The target is the fungal large ribosomal subunit protein mL53.

Target sequence: MITRFLTEVNTKFNPFMRTAKTARNFLALLPPNARADGMKINAKMLPRFSKEPTTLELKFKDGKEMKLDLEKLKIRDVEEEVNRHSRLLARQEELSG

Starting binder sequence: GERARRILEKIIERLKENVRKSSGEEKDEFENFLFAYENALERGASLETIRRDLRMMMEGEDAVSRAIGRILREIDRQ

Computed backbone of the complex, before any changes:
């Protein structure tokens, strides 16, 4: 997964729901120095009986925001969405330089 | 501050013990809690936030909820 264009990662999850694992797996794909390099990473627990879905919100260096419903997307789907926009930004970077 | 950091470290150690002793769905649930509190440690969460979050998780009667309840009671005793 291409992560160098991400500036912010926010997730809300319920520890008792299976979809929390998708959120955990996504954050595990981030570089270990991401926070030190300036990425904002927030993971918030939902109450046990909350009806709110597990979500992932991403911000990119170009200001694009993605809100992903992890009740519907598997980890592979999330990687594809991130890579699609990251490849566009990588191409723009190549042409600028 | 430092007190919240020490409490988070204790919570994380208790959760790691529960991960080692559990299996299946319970193990996944403990791993999700461990993930949350490792992020709280990195973010520097306040003691009030930590206590509030734990209280929201104690409402069930399952083994994981009871383990979380024991952790909260231990923290409240200092």
């Amino acid at each position: 997964m291409i992560t160098r264009f991400l500036t912010e990662v926010n997730t809300k999850f319920n520890p008792f729901m299976r979809t929390a694992k998708t959120a955990r797996n996504f954050l595990a794909l981030l570089p270990p120095n991401a926070r030190a390099d300036g990425m904002k990473i927030n993971a918030k627990m939902l109450p046990r009986f909350s009806k709110e879905p597990t979500t992932l919100e991403l911000k990119f260096k170009d200001g694009k925001e993605m809100k992903l419903d992890l009740e519907k997307l598997k980890i592979r789907d999330v990687e594809e969405e991130v890579n699609r926009h990251s490849r566009l930004l990588a191409r723009q970077e190549e042409l600028s330089g | 501050g430092e007190r919240a950091r020490r409490i988070l470290e204790k919570i994380i150690e208790r959760l790691k013990e529960n991960v080692r002793k559990s299996s299946g769905e319970e193990k996944d649930e403990f791993e999700n809690f461990l993930f949350a509190y490792e992020n709280a440690l990195e973010r520097g969460a306040s003691l009030e936030t930590i206590r509030r979050d734990l209280r929201m998780m104690m409402e069930g009667e399952d083994a994981v909820s009871r383990a979380i309840g024991r952790i909260l009671r231990e923290i409240d005793r200092q």

All structures and effects on binding here are a prediction model's presumably reasonable guesses, not measurements.

## Trial 1: E42Q/R43N

E42Q/R43N is predicted to be beneficial and becomes the reference, the design that subsequent swaps build on. On binder helix 2, Gln42 replaces a salt bridge to target Arg35 with a hydrogen bond. Binder Arg43 only grazed the target, whereas Asn43 hydrogen-bonds to target Arg35, Asn42 and the Ile41 backbone. A short, neutral amide plausibly fits beside Arg35 better than another positive charge.

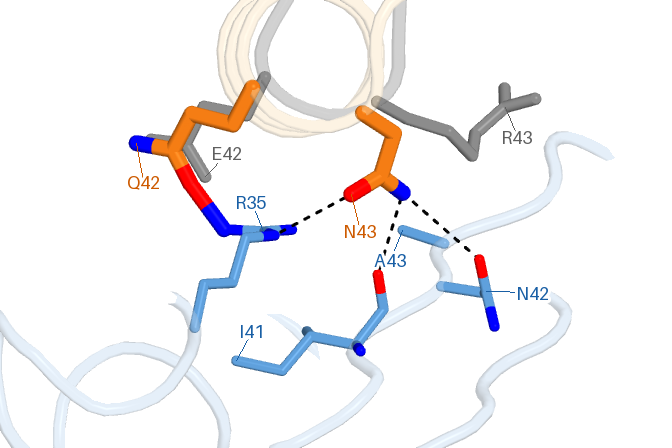
E42Q/R43N, with old side chains in gray, new ones in orange, and target Arg35, Ile41, Asn42 and Ala43 in blue. These views use one predicted model apiece and draw its polar contacts as dashes; the text follows the consensus of the predictions, so the two can differ.

## Trial 2: N39Q/G60D/D62Y

With N39Q/G60D/D62Y, the design is far less likely to bind, by the model, so the reference stays. In the binder's loop, Tyr62 gives up the salt bridge to target Arg48, and Asp60 rests against that arginine without replacing the bridge. Binder position 39 still touches target Ala43, but other helix 2 contacts with target Phe16, Ala43 and Met45 disappear. Both the lost charge pair and the looser packing may contribute.

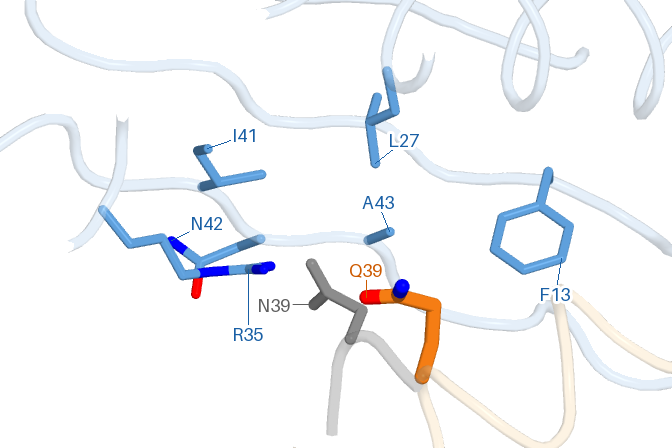
N39Q beside target Leu27, Arg35 and Ala43.

## Trial 3: E31Q/F35D/A36V/M57Q

E31Q/F35D/A36V/M57Q is predicted to be severely damaging and is discarded. Binder Phe35 lay against target Phe13, Ala23, Arg24, Leu27 and Ala43, while Asp35 makes only a salt bridge to Arg24. Binder Gln31 loses its bridge to that arginine, Val36 moves onto target Pro15, and Gln57 trades some packing for hydrogen bonds to the target backbone. The whole pose shifts. Removing a ring from a largely nonpolar patch is a likely cause, though the swaps cannot be separated.

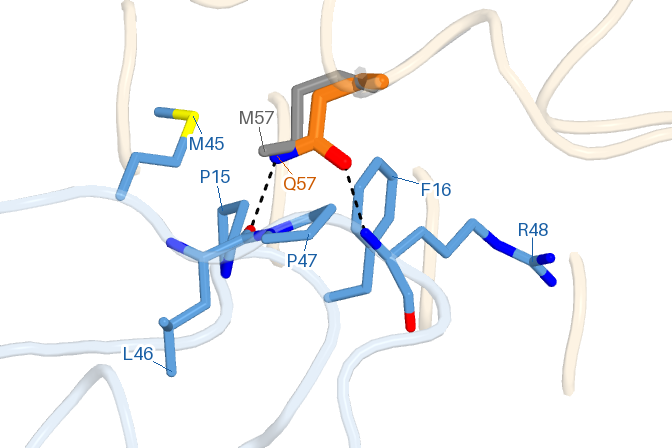
M57Q with target Phe16, Leu46, Pro47 and Arg48.

## Trial 4: N18L/E29Q/N43R

The prediction for N18L/E29Q/N43R is neutral, leaving the reference unchanged. Restoring binder Arg43 keeps the hydrogen bond to target Asn42 but loses those to Arg35 and Ile41. Meanwhile, binder Gln29 gains one to the backbone of target Phe16, and Leu18, on helix 1, makes no lasting contact. Gains and losses may cancel, or Asn43 may matter less than its bonds suggest.

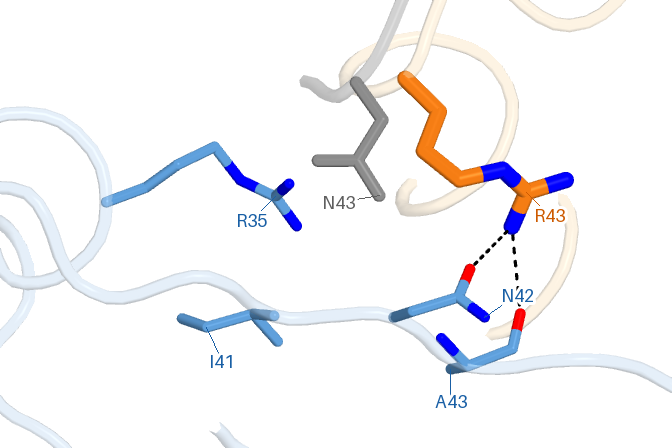
N43R near target Arg35, Ile41 and Asn42.

## Trial 5: D28E/E31A/F33L

D28E/E31A/F33L is predicted to be tolerated, without a gain, and is not carried forward. Binder Ala31 loses the salt bridge to target Arg24, but the longer Glu28 reaches both Arg24 and target Lys21, possibly compensating. Binder Leu33 keeps contact with target Pro15 while releasing Phe16 and Met45, which suggests that position 33 does not need an aromatic ring.

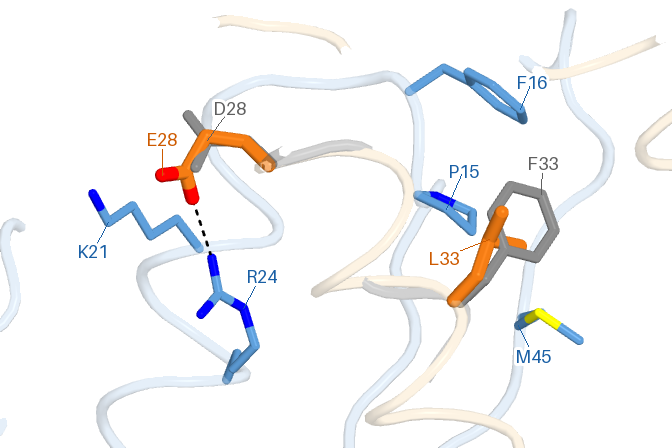
F33L and D28E with target Pro15, Phe16, Lys21, Arg24 and Met45.

## Trial 6: F33I/A36G

F33I/A36G makes the design more likely to bind, by the model, and gives a new reference. Both helix 2 residues shrink. Binder Ile33 retains only target Pro15 of its three former partners, and Gly36 merely skims target Phe13 and Met45, where alanine packed. These losses do not explain the gain, although less bulk might let the helix settle more comfortably.

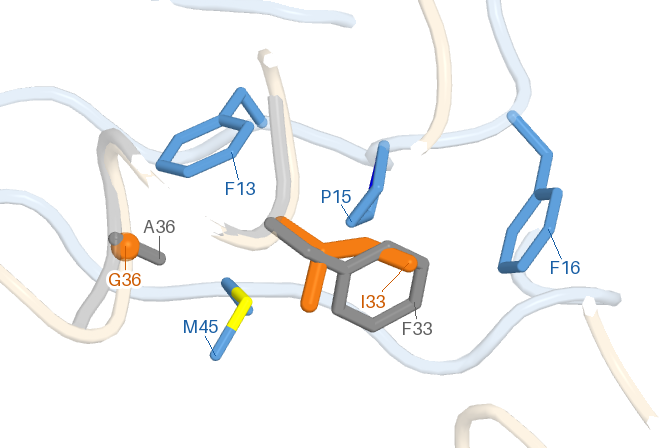
F33I/A36G facing target Phe13, Pro15, Phe16 and Met45.

## Trial 7: D28E/E29Q/E61G/L72K

Predicted to be advantageous, D28E/E29Q/E61G/L72K joins the reference. Binder Asp28 paired with target Lys21 alone, while Glu28, one methylene longer, also bridges to Arg24. Binder Gln29 stays against target Phe16, and Asn39 loses some contact with target Asn42 and Ala43. Neither Gly61 in the binder's loop nor Lys72 on helix 4 steadily touches the target. The extra bridge may help, but D28E was also part of neutral trial 5, so it cannot take sole credit.

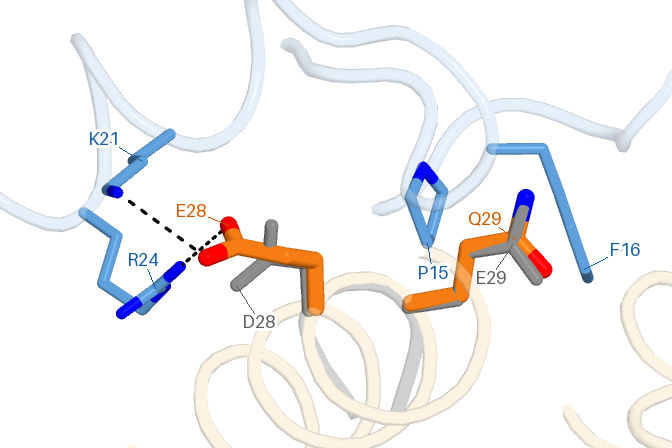
D28E and E29Q beside target Phe16, Lys21 and Arg24.

## Trial 8: N39Q/S65E

N39Q/S65E is predicted to be deleterious and is dropped. Binder Gln39 keeps asparagine's contacts with target Arg35 and Ala43 and adds Leu27. On binder helix 4, Glu65 turns a hydrogen bond with target Arg48 into a salt bridge and also touches Phe16. The contacts look richer and offer no explanation for the decline.

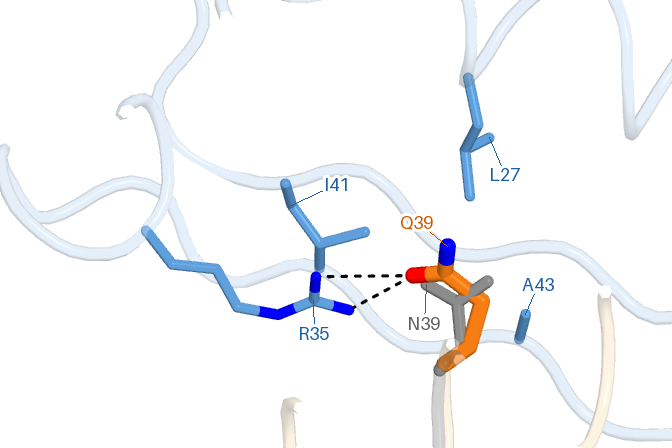
N39Q among target Leu27, Arg35, Ile41 and Ala43.

## Trial 9: F35S/V64W

By the model, F35S/V64W leaves the design much less likely to bind, and the reference holds. Binder Ser35 keeps none of phenylalanine's five partners. Binder Trp64 touches target Phe16 as valine did, but the pose shifts and binder Ser65 loses its hydrogen bond to target Arg48. Together with trial 3, this points to Phe35 as an anchor, though tryptophan's bulk could also displace the binder.

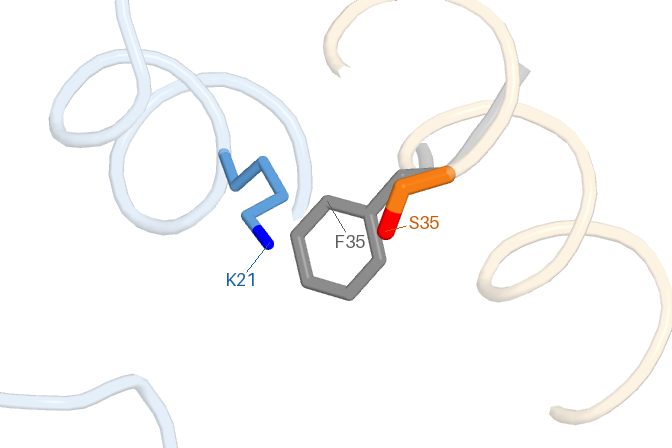
F35S near target Lys21, with the old binder laid onto the new pose.

## Trial 10: Q29N/N43W

Q29N/N43W is predicted to be strongly deleterious, and neither swap is kept. Binder Asn29 still meets target Phe16, so suspicion falls on position 43. There, tryptophan only brushes target Asn42, and the hydrogen bonds to Arg35, Ile41 and Asn42 vanish. A bulky indole cannot both donate and accept hydrogen bonds as a small amide does. New packing between binder Glu59 and target Phe49 apparently does not compensate.

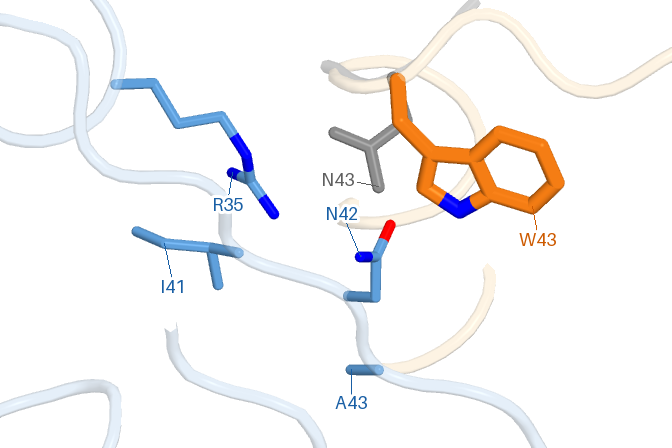
N43W beside target Arg35, Ile41 and Asn42.

## Trial 11: E31R/A40M/I68M

The swaps E31R/A40M/I68M are predicted to be beneficial and enter the reference. Binder Arg31 lies against target Arg24 where glutamate formed a salt bridge. Binder Met40 lightly touches target Met45, and Met68 has no steady partner. Elsewhere, binder Met57 gains contact with target Phe16, while Glu28 loses its bridge to target Lys21. Improving despite two lost bridges is hard to explain from contacts, and a subtle packing adjustment is only one possibility.

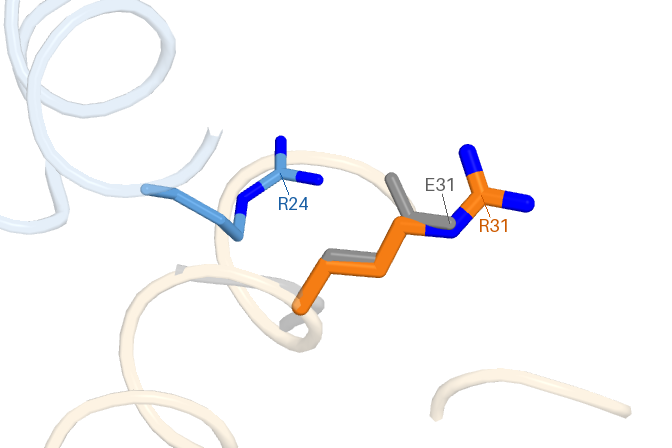
E31R next to target Arg24.

## Trial 12: I33W/D53L

I33W/D53L is predicted to be highly damaging and is set aside. Binder Ile33 sat against target Pro15 and Phe16, and Asp53, on helix 3, against target Met45. The variant cannot be placed reliably, so its contacts are unknown. Position 33 has accommodated phenylalanine, leucine and isoleucine, so tryptophan may be too large, but the swap at 53 could equally be responsible.

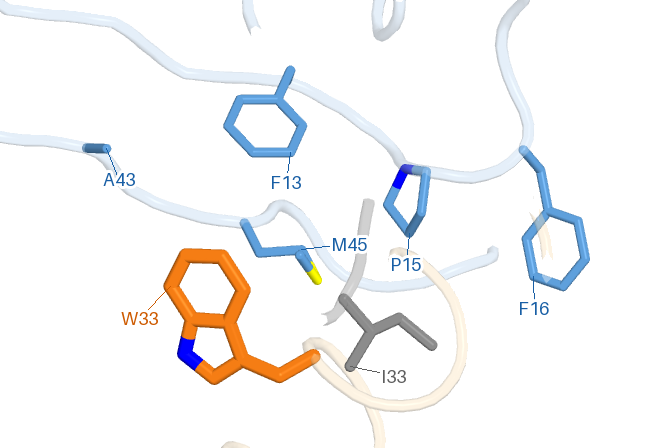
I33W with target Pro15, Phe16 and Met45.

## Trial 13: N32I/Y37N

The model rates N32I/Y37N less likely to bind, and the reference stands. Binder Ile32 packs against four target residues but cannot reproduce asparagine's hydrogen bonds to target Arg24 and the Pro15 backbone. Binder Asn37 scarcely reaches target Met45, which tyrosine covered. Binder Glu28 and Arg31 also let go of Arg24, and Ile33 of target Phe16. Nonpolar contact seems a poor substitute for the polar network here.

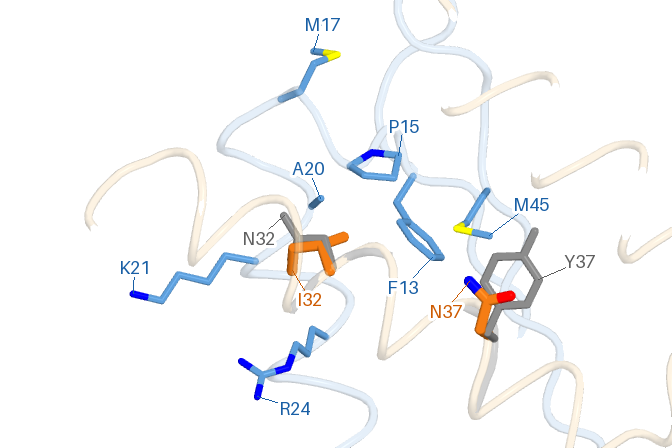
N32I/Y37N among target Pro15, Ala20, Arg24 and Met45.

## Trial 14: E28D/F35Y/E59L

A strongly deleterious effect is predicted for E28D/F35Y/E59L, which is not adopted. Binder Tyr35 touches only target Arg24, losing Phe13, Ala23, Leu27 and Ala43. Binder Asp28 bridges to both target Lys21 and Arg24, Leu59 remains marginal, and Met56 loses target Leu46. The likeliest reading is that the nonpolar patch around Phe35 accommodates even one added hydroxyl poorly.

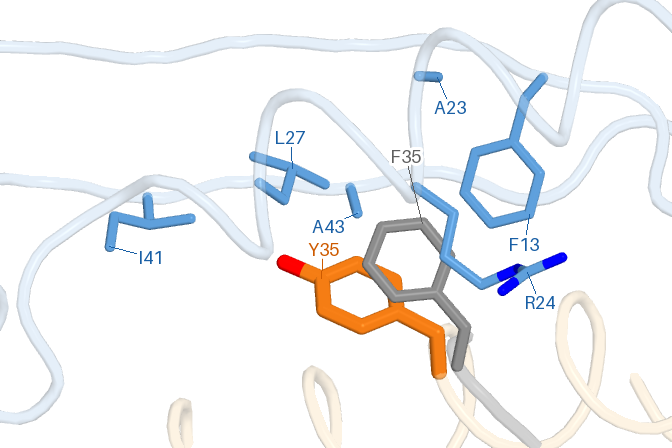
F35Y with target Phe13, Ala23, Arg24, Leu27 and Ala43.

## Trial 15: Q29G/Y37R

Q29G/Y37R is far less likely to bind, by the model, so the reference is retained. Binder Gln29 and Tyr37 rested on target Phe16 and Met45 respectively, and no trustworthy arrangement emerges for their replacements. Glycine removes a side chain and may destabilize helix 2, while arginine brings charge to a nonpolar contact. Either could matter.

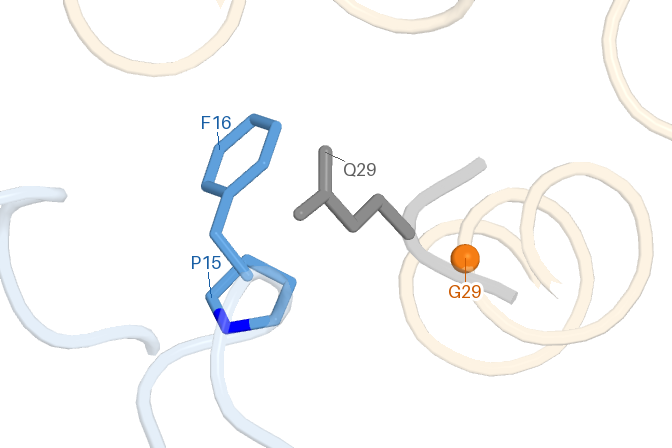
Q29G near target Pro15 and Phe16.

## Trial 16: R31Y/S65Y

R31Y/S65Y is predicted to be very damaging and is rejected. Binder Tyr31 preserves the packing against target Arg24, but Tyr65 loses serine's hydrogen bond to target Arg48 and finds no other partner. Position 31 has accepted glutamate, alanine and arginine, while both trials that enlarge Ser65 fare worse. This hints that position 65 needs a small residue.

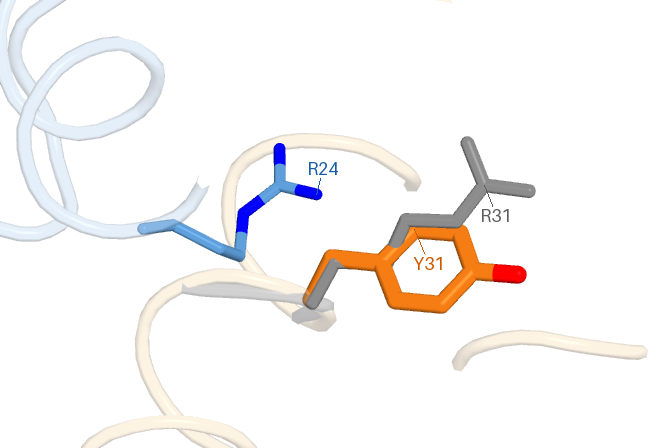
R31Y beside target Arg24.

## The resulting design

The best design is the reference from trial 11, which is far more likely to bind than the start, by the model. It carries D28E/E29Q/E31R/F33I/A36G/A40M/E42Q/R43N/E61G/I68M/L72K.

Final binder sequence: GERARRILEKIIERLKENVRKSSGEEKEQFRNILFGYENMLQNGASLETIRRDLRMMMEGGDAVSRAMGRIKREIDRQ

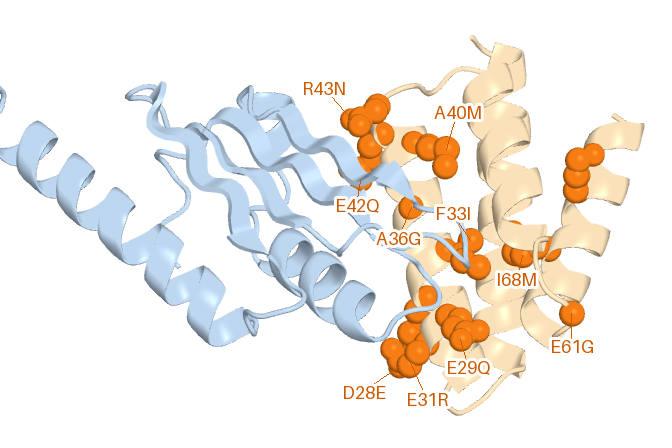
The final complex, with the target in pale blue, the binder in pale orange, and side chains that differ from the start as orange spheres.

## What the predictions favor

Because every trial combines swaps, preferences at single positions are inferences. Binder helix 2 carries most of the interface, and the clearest preference is for Phe35 against the target patch of Phe13, Ala23, Leu27 and Ala43. Around it, the predictions favor a moderate hydrophobic residue at binder position 33, a tiny one at 36, and Tyr37 on target Met45.

Short amides suit the polar sites: binder Asn32 for target Pro15 and Arg24, Asn39 for target Arg35, and Asn43 for target Arg35, Ile41 and Asn42. An acid at binder position 28 pairs with target Arg24, while position 31 need not be acidic.

Beyond helix 2, the favored design keeps nonpolar Met56, Met57 and Val64 against the target surface around Phe16 and Met45 to Pro47, with binder Asp62 and a small Ser65 holding target Arg48.

The predictions argue against polar or charged replacements for binder Phe35, even tyrosine, and against tryptophan at 33 or 43, larger residues at 39 or 65, and losing Asn32, Tyr37 or Asp62. On this target they appear to favor well-fitting side chains over added bulk or extra salt bridges.